Engineering a nanobody against an acyl carrier protein

A tyrosine near the amino terminus of this Yinghuangia acyl carrier protein offers a binder both an aromatic ring and a hydrogen-bonding hydroxyl. The site around it combines helices and loops, and the binder is a 119-residue nanobody. All structures and binding effects described here are computed rather than measured.

Target sequence: MNAPFGYEELSSLMKATAGIAADPLEMAANPESSFADFGLDSLGLMAIVAEIEHNYGTPLGPDAENRKSPREFVELVNSQLTSGV

Starting nanobody: QVQLVESGGGLVQAGGSLRLSCGASGTISDTSANGWYRQASGKQRELVASIDDLDFAAYADSVKGRFTISRDNAKNTVYLQMNSLKPEDTAVYYCKARVLEDGSYKDYWGQGTQVTVSS

Computed backbone of the complex, before any changes:
Amino acid sequence: MNAPFGYEELSSLMKATAGIAADPLEMAANPESSFADFGLDSLGLMAIVAEIEHNYGTPLGPDAENRKSPREFVELVNSQLTSGV
Amino acid sequence: QVQLVESGGGLVQAGGSLRLSCGASGTISDTSANGWYRQASGKQRELVASIDDLDFAAYADSVKGRFTISRDNAKNTVYLQMNSLKPEDTAVYYCKARVLEDGSYKDYWGQGTQVTVSS
Repeated sequence: MNAPFGYEELSSLMKATAGIAADPLEMAANPESSFADFGLDSLGLMAIVAEIEHNYGTPLGPDAENRKSPREFVELVNSQLTSGV
Repeated sequence: QVQLVESGGGLVQAGGSLRLSCGASGTISDTSANGWYRQASGKQRELVASIDDLDFAAYADSVKGRFTISRDNAKNTVYLQMNSLKPEDTAVYYCKARVLEDGSYKDYWGQGTQVTVSS
């Protein structure tokens, strides 16, 4: 499994699955920002969760779709990847 | 009050390397993000590297693969390793700390250090 999952990886998925051009540099610099601030809605986040689970073979749990910010999301994803399940 | 102080700037030939350091003079216990910005003469200040409190970093395309931001929490210091320097990297480099204080985010800036890359 590839870890860590960072803002570059998240930005790529946001572009690929939701067509959103979000700058990973801005995400790293502004950890208080929400997905909504970058234009990603809950349906788009669900799509990103599904893609991660498919690509990494790791379930992210029922709360992944409820993380409102890129920082919280990246933290959750990496906690699941490092748990080794 | 927190003061950030940059060091490690100077004159270097193209292709060379420099490591910039950013130290804090006060206690910064709730830093949420650190960044390096640069401002070339006559241009707007631009963000070139950022790292959050989880150590996830990101870079501007113009420096990706050449610059590395890092933190040494034991020394309360942030670094920018700059390799394969180009004349276009000539600028004043500023460090920034974004700190969560009592539910509000505040930015602290250093005074800058000059980096000059000669051809």

Residues are numbered sequentially along each chain, not by an antibody scheme. At the start, the nanobody's CDR2 loop meets target Tyr7, Ala28, Ala29 and Arg71, among others, while CDR1 lies against target Pro31 and CDR3 reaches target Asn30 and Glu32. Each variant is made from the running best, initially this design.

A33I+R98Y+Y105M, compared with the running best, is predicted to reduce affinity. Binder Ile33 loses alanine's packing against target Ala29 and Pro31. Binder Tyr98 gives up arginine's hydrogen bond to target Asn30 and salt bridge with Glu32, although it and binder Met105 both touch that glutamate. Either loss could be responsible.

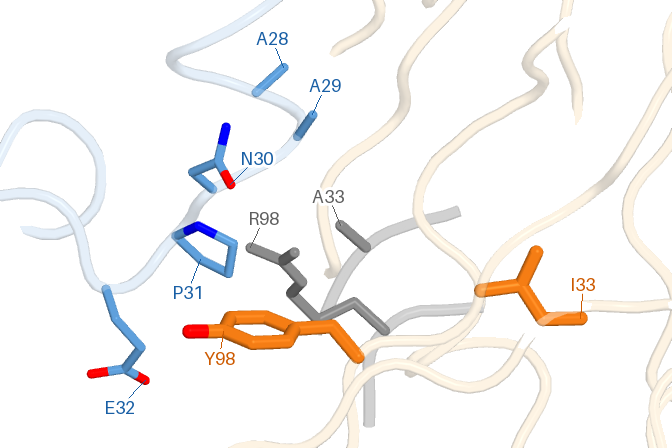
R98Y and A33I beside target Ala28 to Glu32, with old side chains gray, new ones orange and target residues blue. Each close-up shows one of several predicted models, with close polar atoms joined by dashes; some don't hold up in repeat predictions, and the text doesn't count them.

Incorporating S32V is expected to leave affinity about the same. Valine rests against target Pro31, which serine only grazes, but the added contact brings no evident benefit, and the edit is not kept.

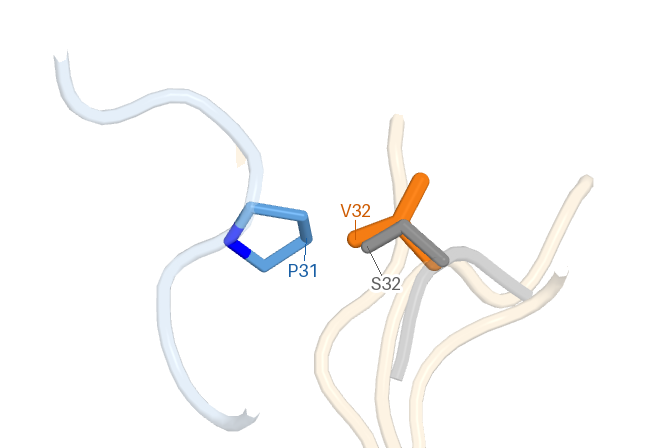
S32V beside target Pro31.

The F56V+R98Y variant is predicted to associate far less readily than the running best, and it cannot be placed reliably on the target. Binder Phe56 covers target Gly6, Tyr7, Val74 and Asn78, so shrinking it while removing the binder's Arg98 salt bridge may weaken two regions at once.

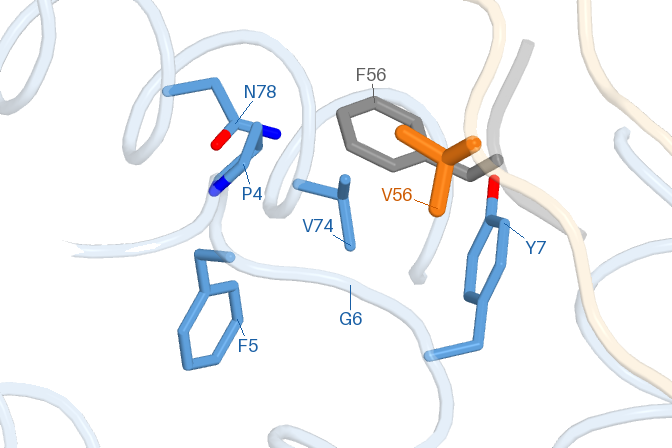
F56V with target Gly6, Tyr7, Val74 and Asn78.

Should the binder carry S32D+Y59F, its computed affinity holds roughly steady. Before and after, position 32 only brushes target Pro31, and position 59 target Glu8 and Leu25. Both appear peripheral, and the starting design remains the running best.

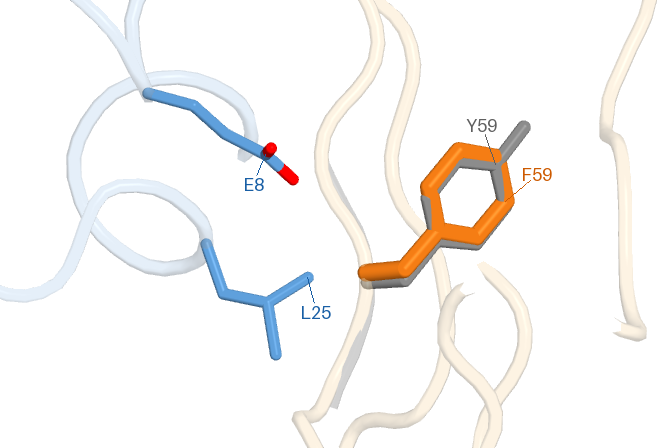
Y59F near target Glu8 and Leu25.

I51V+D52S+Y105D is predicted to reduce affinity. No dependable structure emerges, so any explanation rests on the old contacts. Serine may not reproduce the hydrogen bond from binder Asp52 to target Tyr7, and aspartate at 105 would bring a like charge near target Glu32.

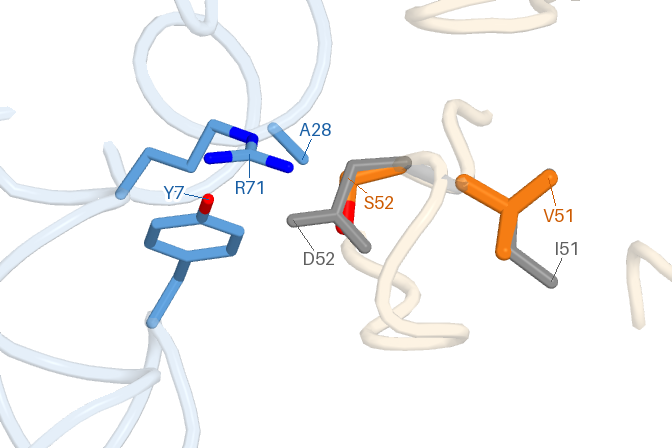
D52S and I51V with target Tyr7, Ala28 and Arg71.

Incorporating S50A+D55G boosts predicted affinity, and both edits are carried forward. Binder Ala50 still sits against target Ala28 and Ala29, though without serine's hydrogen bond to the Ala29 backbone, and binder Arg98 gains packing against target Glu32. Position 55 makes no lasting contact in either form. A methyl group may suit the alanine pair, or glycine may ease the loop's turn.

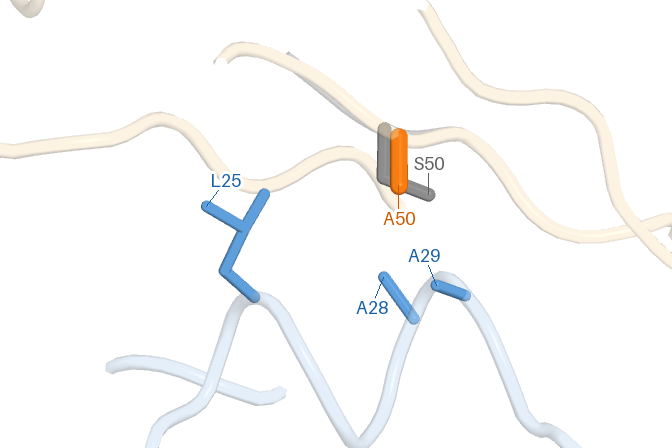
S50A facing target Leu25, Ala28 and Ala29.

The L54T variant is modelled as associating less readily than the running best. Leucine lies against both target Arg71 and Glu75, whereas threonine reaches only Glu75, and binder Phe56 also loses target Asn78. The longer, nonpolar leucine probably covers the carbon stems of these charged residues better.

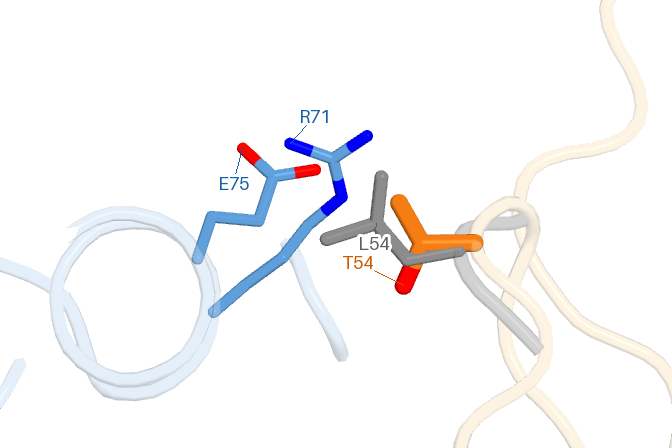
L54T beside target Arg71 and Glu75.

Should the binder carry F56I, its predicted affinity rises, and the edit is kept. Isoleucine retains target Gly6, Tyr7 and Val74 while exchanging Pro4 and Asn78 for Ala3. A branched aliphatic group may fit this patch more comfortably than a flat ring.

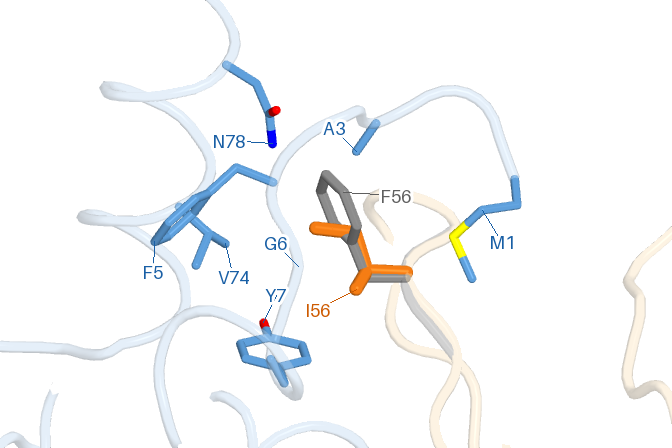
F56I among target Ala3, Gly6, Tyr7, Val74 and Asn78.

S32V+A50S+A57P, compared with the running best, is predicted to lower affinity. The contacts do not show why: binder Val32 meets target Pro31, binder Ser50 keeps the alanine pair, and position 57 stays uninvolved. Since S32V alone is neutral in the starting design, serine's polarity or proline's backbone constraint is the likelier cause.

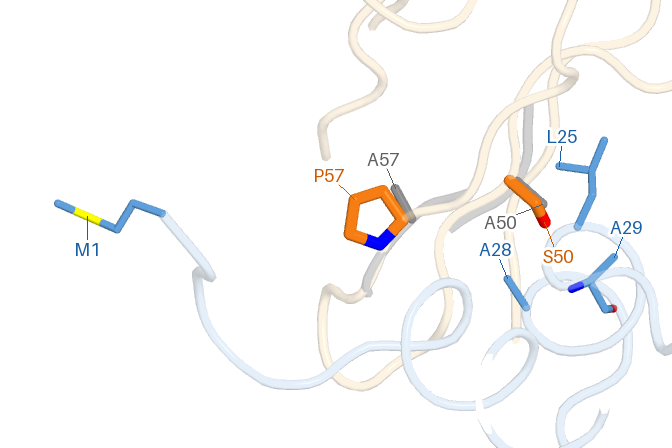
A50S and A57P with target Leu25, Ala28 and Ala29.

Incorporating T31I+A33S+D107N is expected to boost affinity, and all three edits join the running best. Binder Ser33 preserves the packing against target Ala29 and Pro31 and adds a hydrogen bond to the Ala28 backbone. That bond is a plausible contributor, as binder positions 31 and 107 make no stable target contact, but the edits are not tested separately.

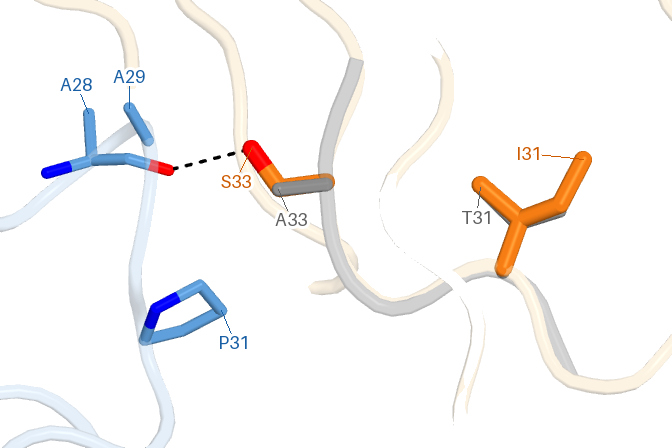
A33S and T31I with target Ala28, Ala29 and Pro31.

The S32W+S33T variant is predicted to associate far less readily. Tryptophan reaches target Pro31 and Arg71, while threonine bonds to the backbone of target Ala29 instead of Ala28. Meanwhile binder Asp52 loses target Pro31, and binder Arg98 its hydrogen bond to target Asn30. The extra bulk may displace neighbouring loops.

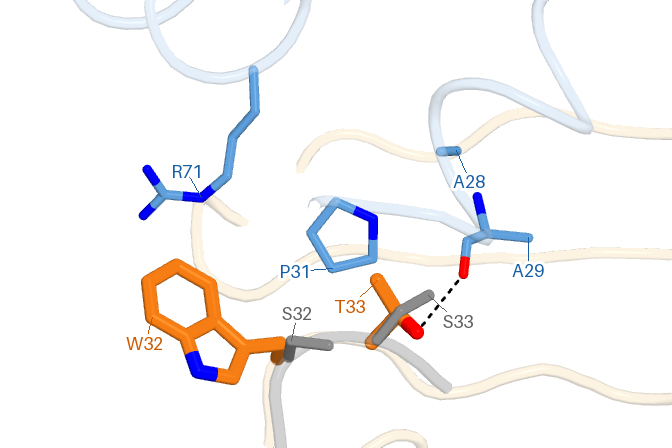
S33T and S32W with target Ala28, Ala29, Pro31 and Arg71.

Should the binder carry A50R+Y59R, its computed affinity falls sharply, and its placement becomes uncertain. Binder Ala50 lies directly against target Ala28 and Ala29, where arginine probably lacks room. Whatever attraction binder Arg59 might have for target Glu8 does not rescue the pair.

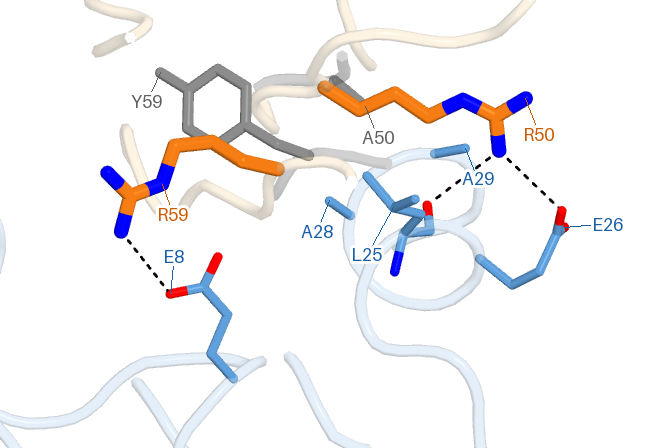
A50R and Y59R with target Glu8, Leu25, Ala28 and Ala29.

S32Q+D52P+R98L is predicted to reduce affinity greatly. Binder Gln32 gains a hydrogen bond to target Arg71, but proline forfeits the one to target Tyr7, and leucine cannot replace arginine's polar links to target Asn30 and Glu32. Binder Ile56 also leaves its patch as contacts form elsewhere, suggesting that the whole nanobody shifts.

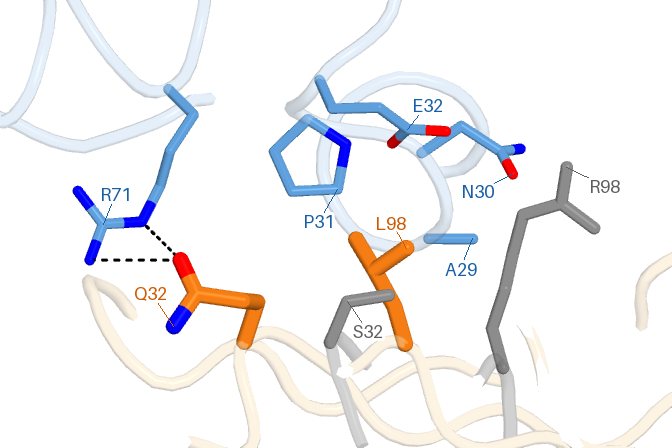
R98L and S32Q with target Asn30, Pro31, Glu32 and Arg71.

Incorporating A50S+D53E+Y105F cuts predicted affinity steeply. Each edited residue keeps its partners, including the salt bridge from position 53 to target Arg71. However, binder Leu54 loses that arginine, binder Ile56 loses target Gly6, and binder Ser33 switches its bond to target Ala29. The longer glutamate may push CDR2 out of place, though the contacts hardly explain so large a drop.

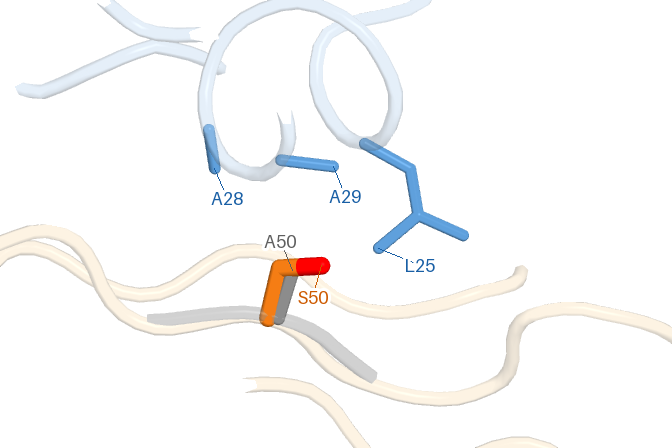
A50S facing target Leu25, Ala28 and Ala29.

The D53N+I56V variant is expected to associate less readily than the running best. Asparagine turns the salt bridge with target Arg71 into a hydrogen bond, and valine falls short of target Val74. Lost charge pairing and lost reach may both count.

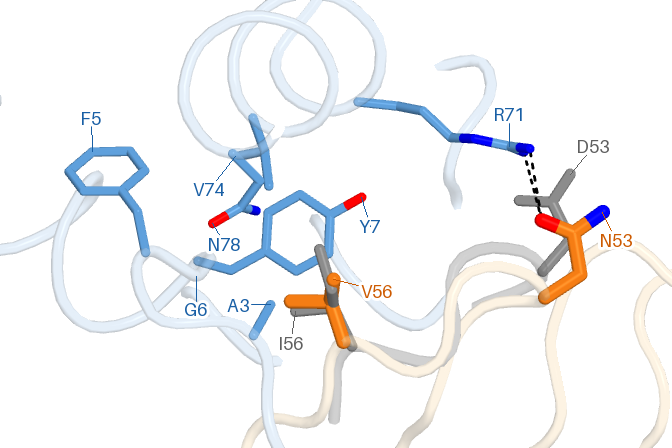
I56V and D53N with target Gly6, Tyr7, Arg71 and Val74.

Should the binder carry S32H+L54T, its modelled affinity falls. Histidine, like serine, scarcely meets target Pro31, while threonine only skims target Arg71 and loses Glu75. The result agrees with that of L54T alone.

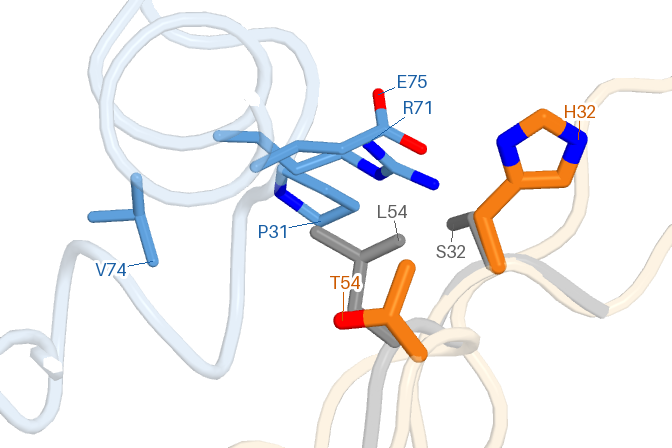
L54T and S32H with target Pro31, Arg71 and Glu75.

I56G, compared with the running best, is predicted to reduce affinity. Glycine abandons the packing against target Gly6, Tyr7 and Val74, leaving only glancing contact with Tyr7 and Ala28. This patch appears to need a substantial side chain over it.

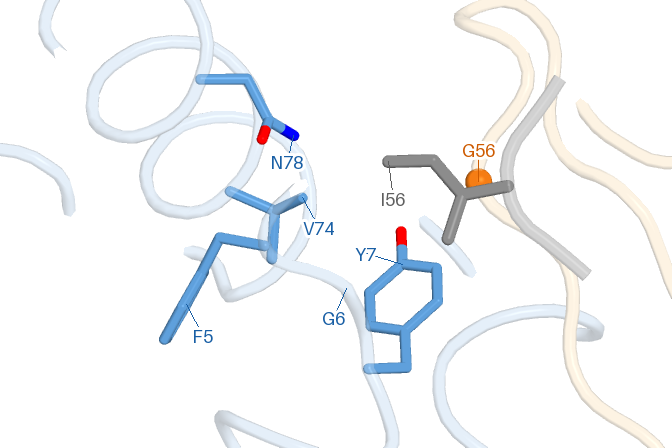
I56G with target Gly6, Tyr7 and Val74.

Incorporating A50I+I56Q+Y105V is expected to reduce affinity severely, and no trustworthy structure results. Isoleucine may crowd the target's alanine pair, glutamine would bring an amide to a largely nonpolar patch, and valine may not reach target Glu32.

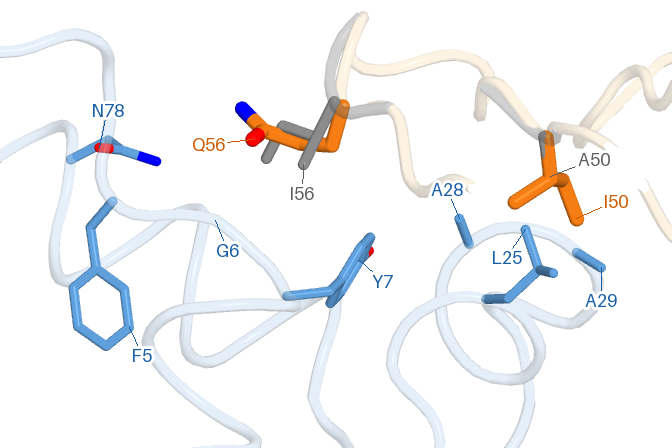
I56Q and A50I, laid onto the earlier design's pose, with target Gly6, Tyr7, Ala28 and Ala29.

The best design overall carries T31I+A33S+S50A+D55G+F56I+D107N and is predicted to bind far better than the start, with a confidently modelled interface.

Final nanobody: QVQLVESGGGLVQAGGSLRLSCGASGTISDISSNGWYRQASGKQRELVAAIDDLGIAAYADSVKGRFTISRDNAKNTVYLQMNSLKPEDTAVYYCKARVLEDGSYKNYWGQGTQVTVSS

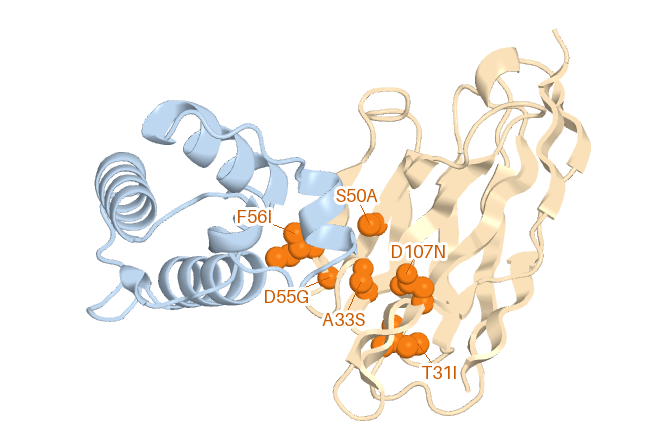
The final complex, with the target pale blue, the binder pale orange and side chains that differ from the start as orange spheres.

Against this target, the predictions favor small binder residues facing target Ala28 and Ala29: alanine at 50, and serine at 33, where it can bond to the backbone. They favor medium-sized nonpolar side chains nearby, with isoleucine at 56 over target Gly6, Tyr7 and Val74, and leucine at 54 across target Arg71 and Glu75. These last two preferences have the support of single edits.

The predictions also favor keeping the polar links from binder Asp52 to target Tyr7, binder Asp53 to target Arg71, and binder Arg98 to target Asn30 and Glu32, although that evidence comes from combined edits. Binder Leu47, Ala58, Lys64 and Tyr105 complete the interface. The changes to avoid, on these predictions, are added bulk at 33 or 50, side chains too short to pack at 54 or 56, and new contacts at 32 that come at the expense of established polar links.